Interviewer: What surface of the target does the binder cover?

Designer: A patch of loops, a short helix and neighbouring strands on a SnoaL-like domain-containing protein from Actinomycetota, where aromatic and charged side chains mingle. The structures and binding effects we discuss may be plausible, but they are computed, not measured.

Interviewer: The target sequence is MGRDAVTGWVERYEQAWRAQDVDGLDRLFAEDARYLRSPYDPEPLEGLDAIRGFWADPTPFTMTAAVIAADGPDAVVRVEVRYGGDKPQEYRDLWVLRFGPDGRAELFEEWAYWPEKTYTVAE

The starting design, a 90-residue minibinder, is SEERYRELLEVLEEAFPHADLRHLRRLAKAFESSVSAEELREVLRIAREEGFEEARERLERYLKRGLSPSFAAIVAKNAVAFFRHNGIKN

Predicted structure:
């Protein structure tokens, strides 16, 4: 995937997210895609049905994204998200992606941080 | 409904005050058509006092009111894994 193709995928992801288009996720993710919500996700979302089950978030947001690496099927996108609503918040994220031959993601792994995030699991 | 979503989110925030709020919102959204806030409190009590498999079974039963059996199983499994990872003890 070239940088322009990765950028296009990110734009479609944002559009789907803003629209909460759960049904349309088969255009973004392969049927057997893995979605890791963190590098230590104890239960990665395996397959499109699992992704659809936990993907929607109705909270209004703005985002910026920049493709910082693209190498064959692999890409890294730097993302910054600001949520509005009752509890405003911000996240900085790295999307680690692997694409299949049809341009759908086979792996989507989030490396997100927010200002109050600790470096260790709280007990 | 929006009211149920908010009630579920309040229960989750109370139970997991340090968790990633994005994940709590996704859980509340996944539950809103099938699970009441009181039922979610009961699932969390079961996870805490009886065991995670018992909580998964109970949650799955509620979810089947609004989701297909296979989808309900997926949602219940992932939700309880989140509860276990984020500090519910039994």
């Amino acid at each position: 995937m070239g940088r322009d193709a990765v950028t296009g995928w990110v734009e479609r992801y944002e559009q789907a997210w803003r629209a909460q288009d759960v049904d349309g996720l088969d255009r973004l993710f392969a049927e057997d895609a893995r979605y890791l919500r963190s590098p230590y996700d104890p239960e990665p979302l395996e397959g499109l049905d699992a992704i659809r089950g936990f993907w929607a978030d109705p909270t209004p947001f703005t985002m910026t994204a920049a493709v910082i690496a693209a190498d064959g099927p692999d890409a890294v996108v730097r993302v910054e998200v600001r949520y509005g609503g009752d509890k405003p918040q911000e996240y900085r994220d790295l999307w680690v992606l692997r694409f299949g031959p049809d341009g759908r993601a086979e792996l989507f792994e989030e490396w997100a941080y927010w200002p109050e995030k600790t470096y260790t699991v709280a007990e | 409904s929006e009211e149920r979503y908010r009630e579920l989110l309040e229960v989750l925030e109370e139970a997991f005050p340090h968790a990633d709020l994005r994940h709590l919102r996704r859980l509340a959204k996944a539950f809103e058509s099938s699970v009441s806030a009181e039922e979610l409190r009961e699932v969390l009590r079961i996870a805490r006092e009886e065991g995670f498999e018992e909580a998964r079974e109970r949650l799955e039963r509620y979810l089947k009111r609004g989701l297909s059996p296979s989808f309900a199983a997926i949602v219940a499994k992932n939700a309880v894994a989140f509860f276990r990872h984020n500090g519910i003890k039994n």

The first trial is K29G, in the binder's helix 2. What happens?

Designer: The modelled interface deteriorates. Lys29 lies against target Pro58, and glycine has no side chain to take its place. Glycine also tends to loosen helices, which may explain why binder Val75 and Lys77 lose contacts too.

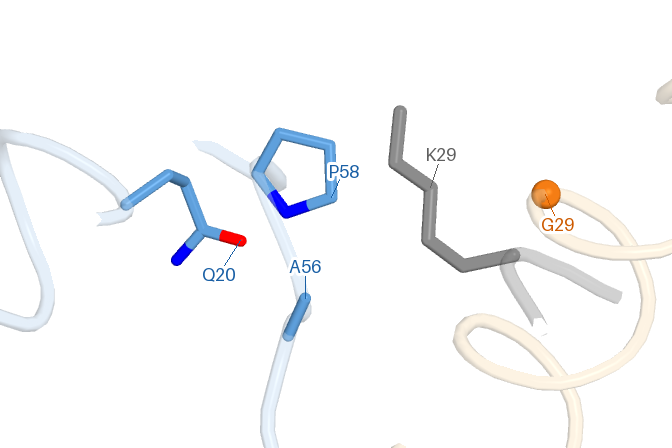
K29G near target Gln20, Ala56 and Pro58, with the old side chain gray, the new one orange and target residues blue. Dashes in these pictures mark polar contacts in a single prediction; the discussion ignores those that don't recur across predictions.

Interviewer: And L27P, in the same helix?

Designer: The modelled interface deteriorates sharply. Leu27 rests on target Phe54, but with proline the binder has no reliable placement. Proline lacks the backbone hydrogen a helix needs, so it probably distorts helix 2.

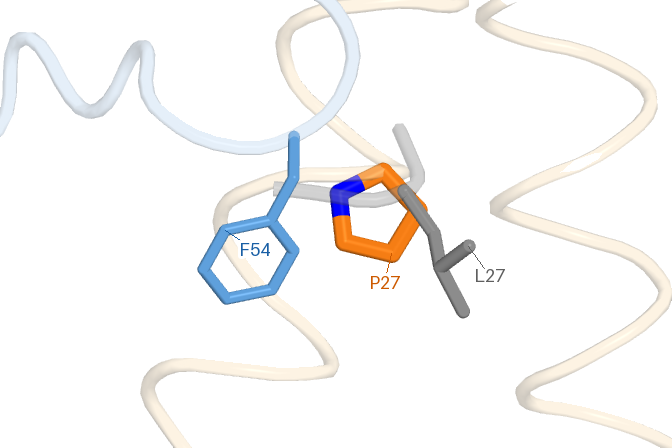
L27P beside target Phe54.

Interviewer: What about H23I?

Designer: The modelled interface improves, making this the current lead. Both side chains touch target Arg37, but branched, nonpolar isoleucine may fit its hydrocarbon stem better. Binder Lys29 also gains contact with target Ala56, although binder Arg26 loses its salt bridge to target Glu110.

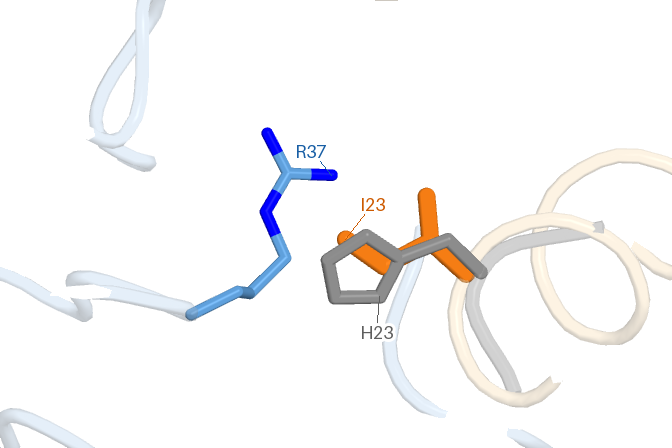
H23I beside target Arg37.

Interviewer: How does R25K+N78T fare?

Designer: It brings a large deterioration in the modelled interface. Lysine keeps Arg25's salt bridge to target Asp57 but loses the hydrogen bonds to target Thr59 and Gln89. In helix 5, threonine loses Asn78's hydrogen bonds to target Arg37 and the Glu43 backbone. Either loss could be responsible.

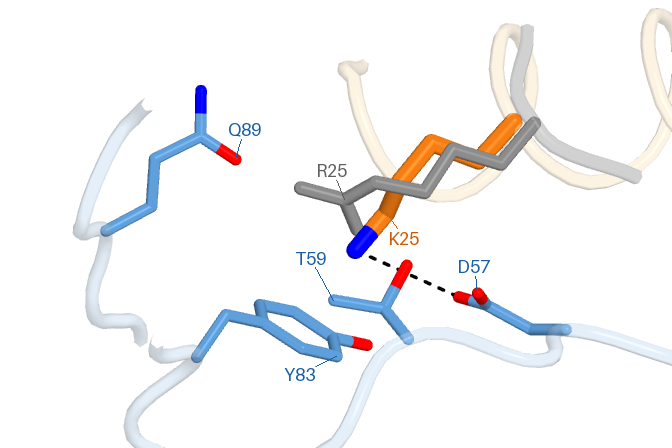
R25K among target Asp57, Thr59, Tyr83 and Gln89.

Interviewer: And L21Q+R22E?

Designer: The modelled interface deteriorates greatly, with no dependable pose. Leu21 normally touches target Gln89, while Arg22 lies against target Tyr83 and Tyr91 and forms salt bridges with Asp93 and Glu110. Putting glutamate among those acids is the likelier cause, though the edits aren't separated.

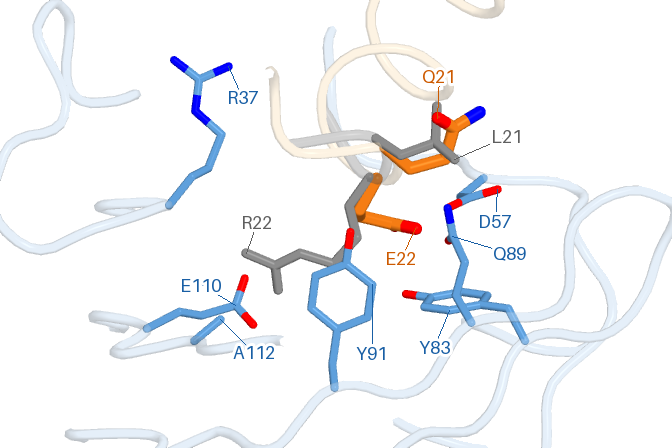
L21Q+R22E laid onto the earlier design's pose, near target Tyr83, Gln89, Tyr91 and Glu110.

Interviewer: What does E13R+L27A do?

Designer: It improves the modelled interface, and both edits join the current lead. The contacts don't explain why. In helix 1, Glu13's salt bridge to target Lys87 gives way to an arginine touching that like-charged residue, and Ala27 only grazes target Phe54. Neither edit can be credited alone.

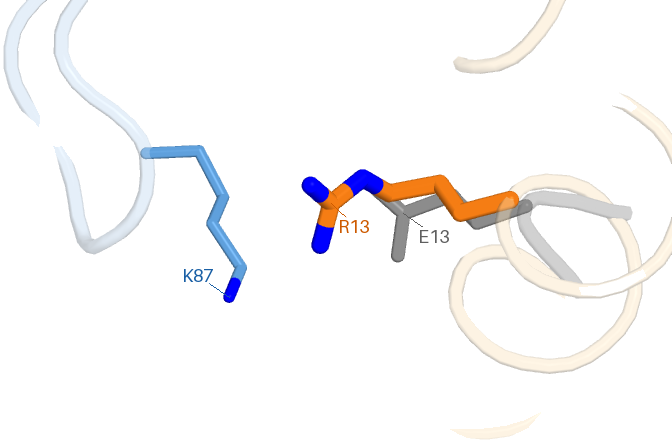
E13R beside target Lys87.

Interviewer: What about I23H?

Designer: With histidine back, the modelled interface deteriorates. It still touches target Arg37, but binder Arg22 loses a hydrogen bond to that residue's backbone, and binder Lys77 and Asn78 leave target Glu43. Isoleucine is preferred in both backgrounds, perhaps for how it seats the binder.

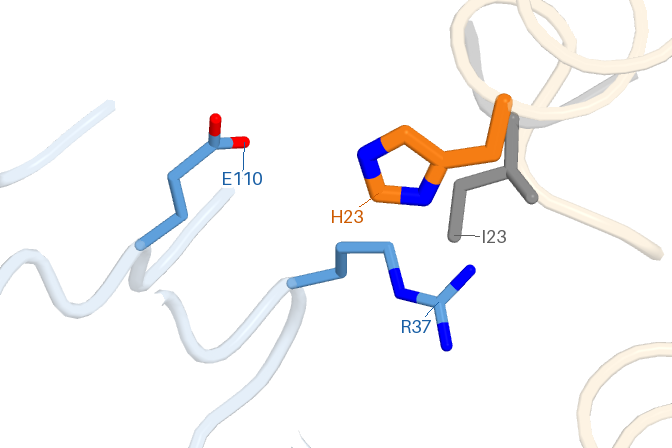
I23H near target Arg37 and Glu110.

Interviewer: And D20E+R26Q?

Designer: The modelled interface deteriorates severely, and the binder's position becomes uncertain. In the current lead, loop residue Asp20 sits by target Tyr91 and Trp114, while Arg26 hydrogen-bonds to target Tyr35 and lies against Phe54 and Trp55. A longer acid might crowd the loop, or glutamine might lack arginine's reach and charge.

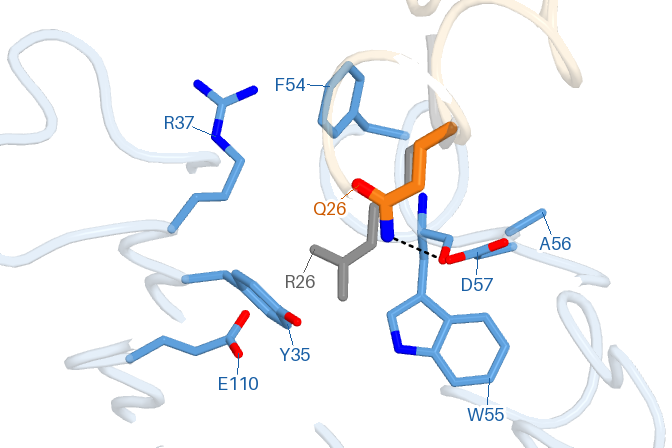
R26Q near target Tyr35, Phe54 and Trp55.

Interviewer: How about R13D?

Designer: The modelled interface deteriorates. An acid might seem a natural partner for target Lys87, but aspartate makes no lasting contact, probably because it is too short. Binder Asp20 and Leu21 also trade hydrogen bonds with target Tyr91 for new interactions with target Trp114.

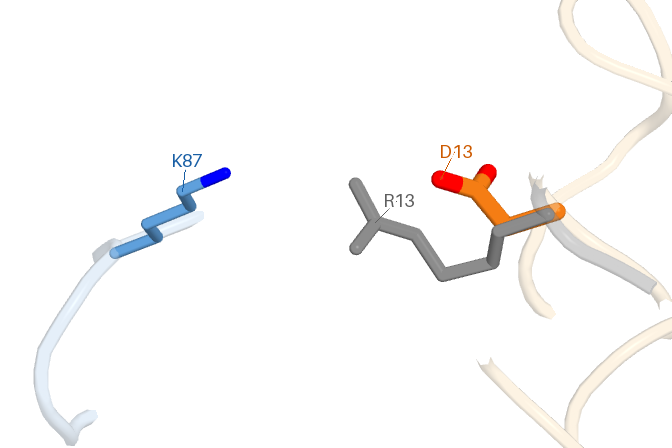
R13D near target Lys87.

Interviewer: What comes of N78Y?

Designer: An improvement in the modelled interface, so it becomes the current lead. Tyrosine keeps asparagine's contacts with target Glu43, Leu45 and Phe54, extends to Ala50, and hydrogen-bonds to the Glu46 backbone. A broad ring with a polar tip seems to suit this partly hydrophobic patch, outweighing the backbone hydrogen bonds that binder Leu21 and Arg22 lose to target Tyr91.

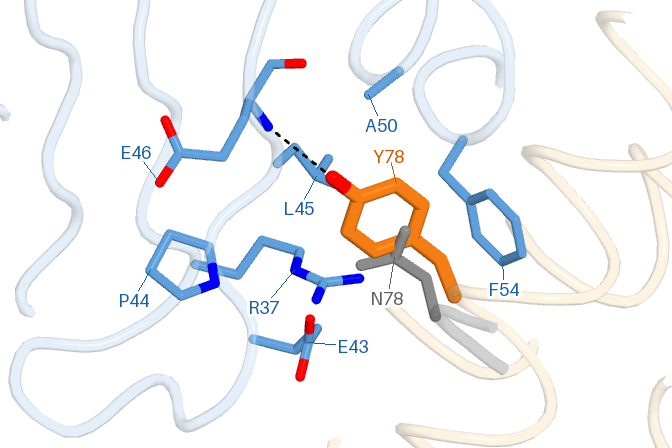
N78Y among target Glu43, Leu45, Glu46, Ala50 and Phe54.

Interviewer: And H85N, further along helix 5?

Designer: The modelled interface is essentially unchanged, and histidine stays. Either residue rests against target Pro42, suggesting that this contact doesn't need a ring.

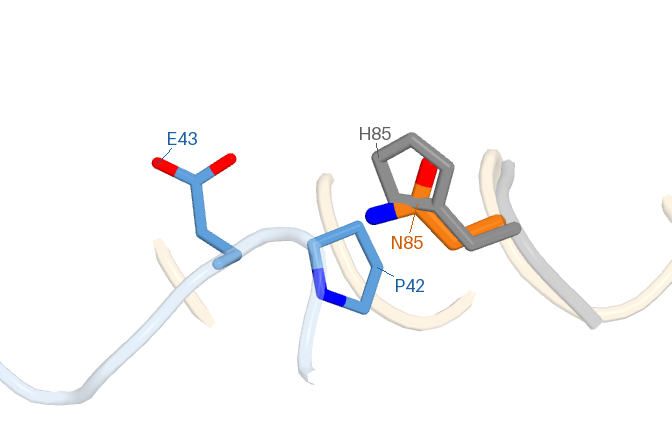
H85N near target Pro42 and Glu43.

Interviewer: What about V75T+Y78F?

Designer: The modelled interface deteriorates substantially. Threonine adds a hydroxyl where Val75 has a methyl, keeping contact with target Phe54 but losing Gly53. Phenylalanine lacks Tyr78's hydroxyl, and loses both the hydrogen bond to target Glu46 and the contact with Phe54. Both edits may contribute.

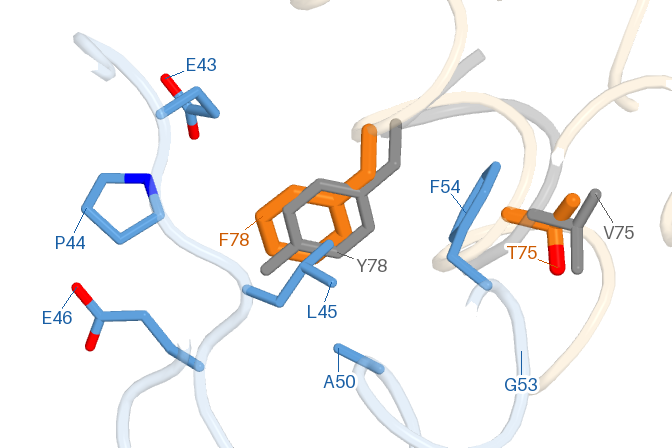
V75T+Y78F near target Glu46, Gly53 and Phe54.

Interviewer: How does K29R+A30V turn out?

Designer: The modelled interface deteriorates markedly, leaving no trustworthy pose. Lys29 fits against target Ala56 and Pro58, and Ala30 just brushes target Gly53. Both replacements are bulkier and valine is less comfortable in a helix, so crowding or strain is possible.

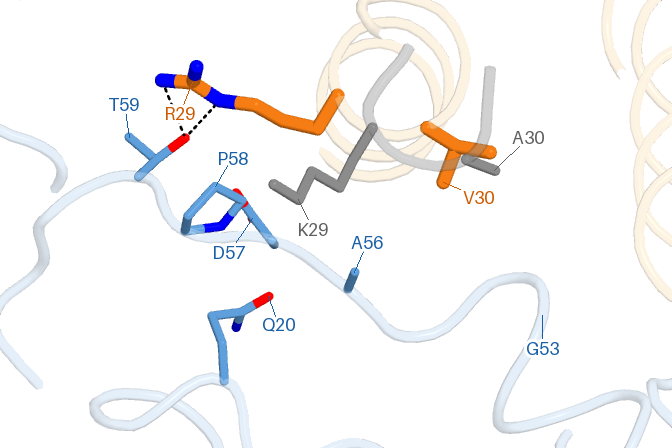
K29R+A30V near target Gly53, Ala56 and Pro58.

Interviewer: And A27L+A79F?

Designer: There is a steep deterioration in the modelled interface. Leucine restores fuller contact with target Phe54, but Phe79 loses the contact Ala79 has with that ring. Binder Tyr78 also loses its hold on target Leu45 and Glu46. Earlier designs accommodate Leu27, so I suspect the bulky phenylalanine, alone or together with leucine.

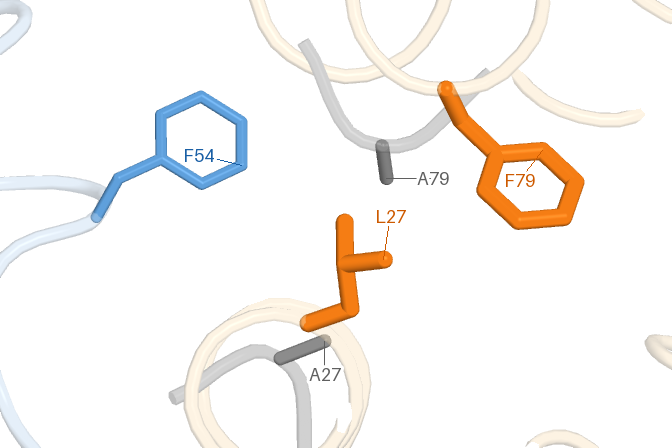
A27L+A79F around target Phe54.

Interviewer: What does R26M do?

Designer: It makes the modelled interface deteriorate drastically, with no convincing placement. Methionine is long and could plausibly lie against target Phe54 and Trp55, but it lacks arginine's charge and cannot donate a hydrogen bond to target Tyr35. This single edit suggests that the arginine head group matters.

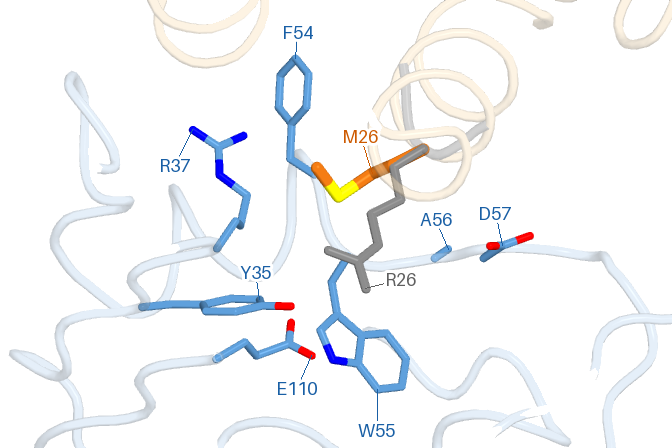
R26M laid onto the earlier design's pose, near target Tyr35, Phe54 and Trp55.

Interviewer: And Y78Q?

Designer: The modelled interface deteriorates, even though glutamine hydrogen-bonds to target Arg37 and the backbones of Glu43 and Pro44. It gives up tyrosine's links to target Ala50 and Glu46, and binder Arg26 slips off target Phe54. New hydrogen bonds apparently don't make up for the ring's fit.

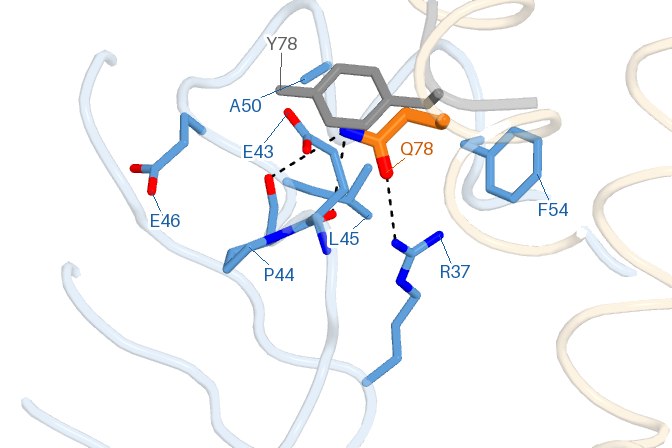
Y78Q among target Arg37, Glu43, Pro44, Glu46 and Ala50.

Interviewer: What about I74R?

Designer: The modelled interface deteriorates heavily. Ile74 sits against Asp49 and Ala50 on the target's helix. Arginine abandons both for a hydrogen bond to the target Glu46 backbone, and binder Phe71 loses Asp49 too. Despite the nearby acid, compact nonpolar packing seems more valuable here than positive charge.

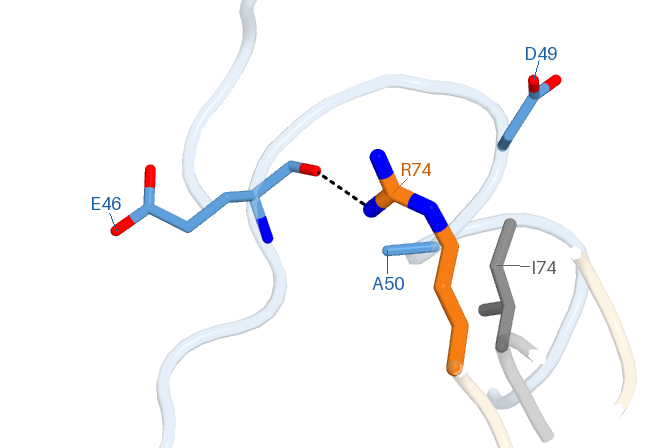
I74R near target Glu46, Asp49 and Ala50.

Interviewer: Which design is best overall?

Designer: The one carrying E13R+H23I+L27A+N78Y. Its modelled interface improves greatly on the start, and its pose is predicted with confidence.

Its sequence is SEERYRELLEVLREAFPHADLRILRRAAKAFESSVSAEELREVLRIAREEGFEEARERLERYLKRGLSPSFAAIVAKYAVAFFRHNGIKN

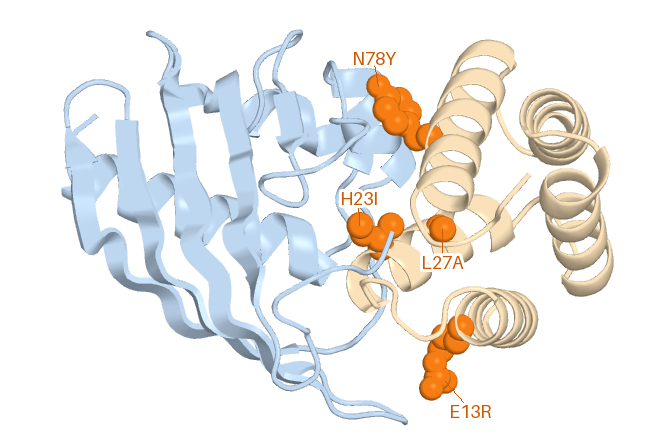
The final complex, with the target pale blue, the binder pale orange and side chains that differ from the start as orange spheres.

Interviewer: So what does this target want from a binder?

Designer: The predictions favor arginines along binder helix 2: Arg22 toward target Asp93 and Glu110, Arg25 toward Asp57, and Arg26 toward Tyr35 and its aromatic neighbours. Only Arg26 is tested alone. They also favor Ile23 against target Arg37 and Lys29 against Pro58.

On helix 5, they favor nonpolar Ile74, Val75 and a small Ala79 over the target's short helix, with Tyr78 supplying both a ring and a hydrogen bond. Binder position 85 accepts histidine or asparagine. Arg13 and Ala27 help as a pair, though arginine also beats aspartate at 13.

They disfavor proline or glycine at the tested helix 2 positions, removing those arginines, adding charge at 74, and probably extra bulk at 79. A side chain's fit appears to matter more than simply offering opposite charges or extra hydrogen bonds.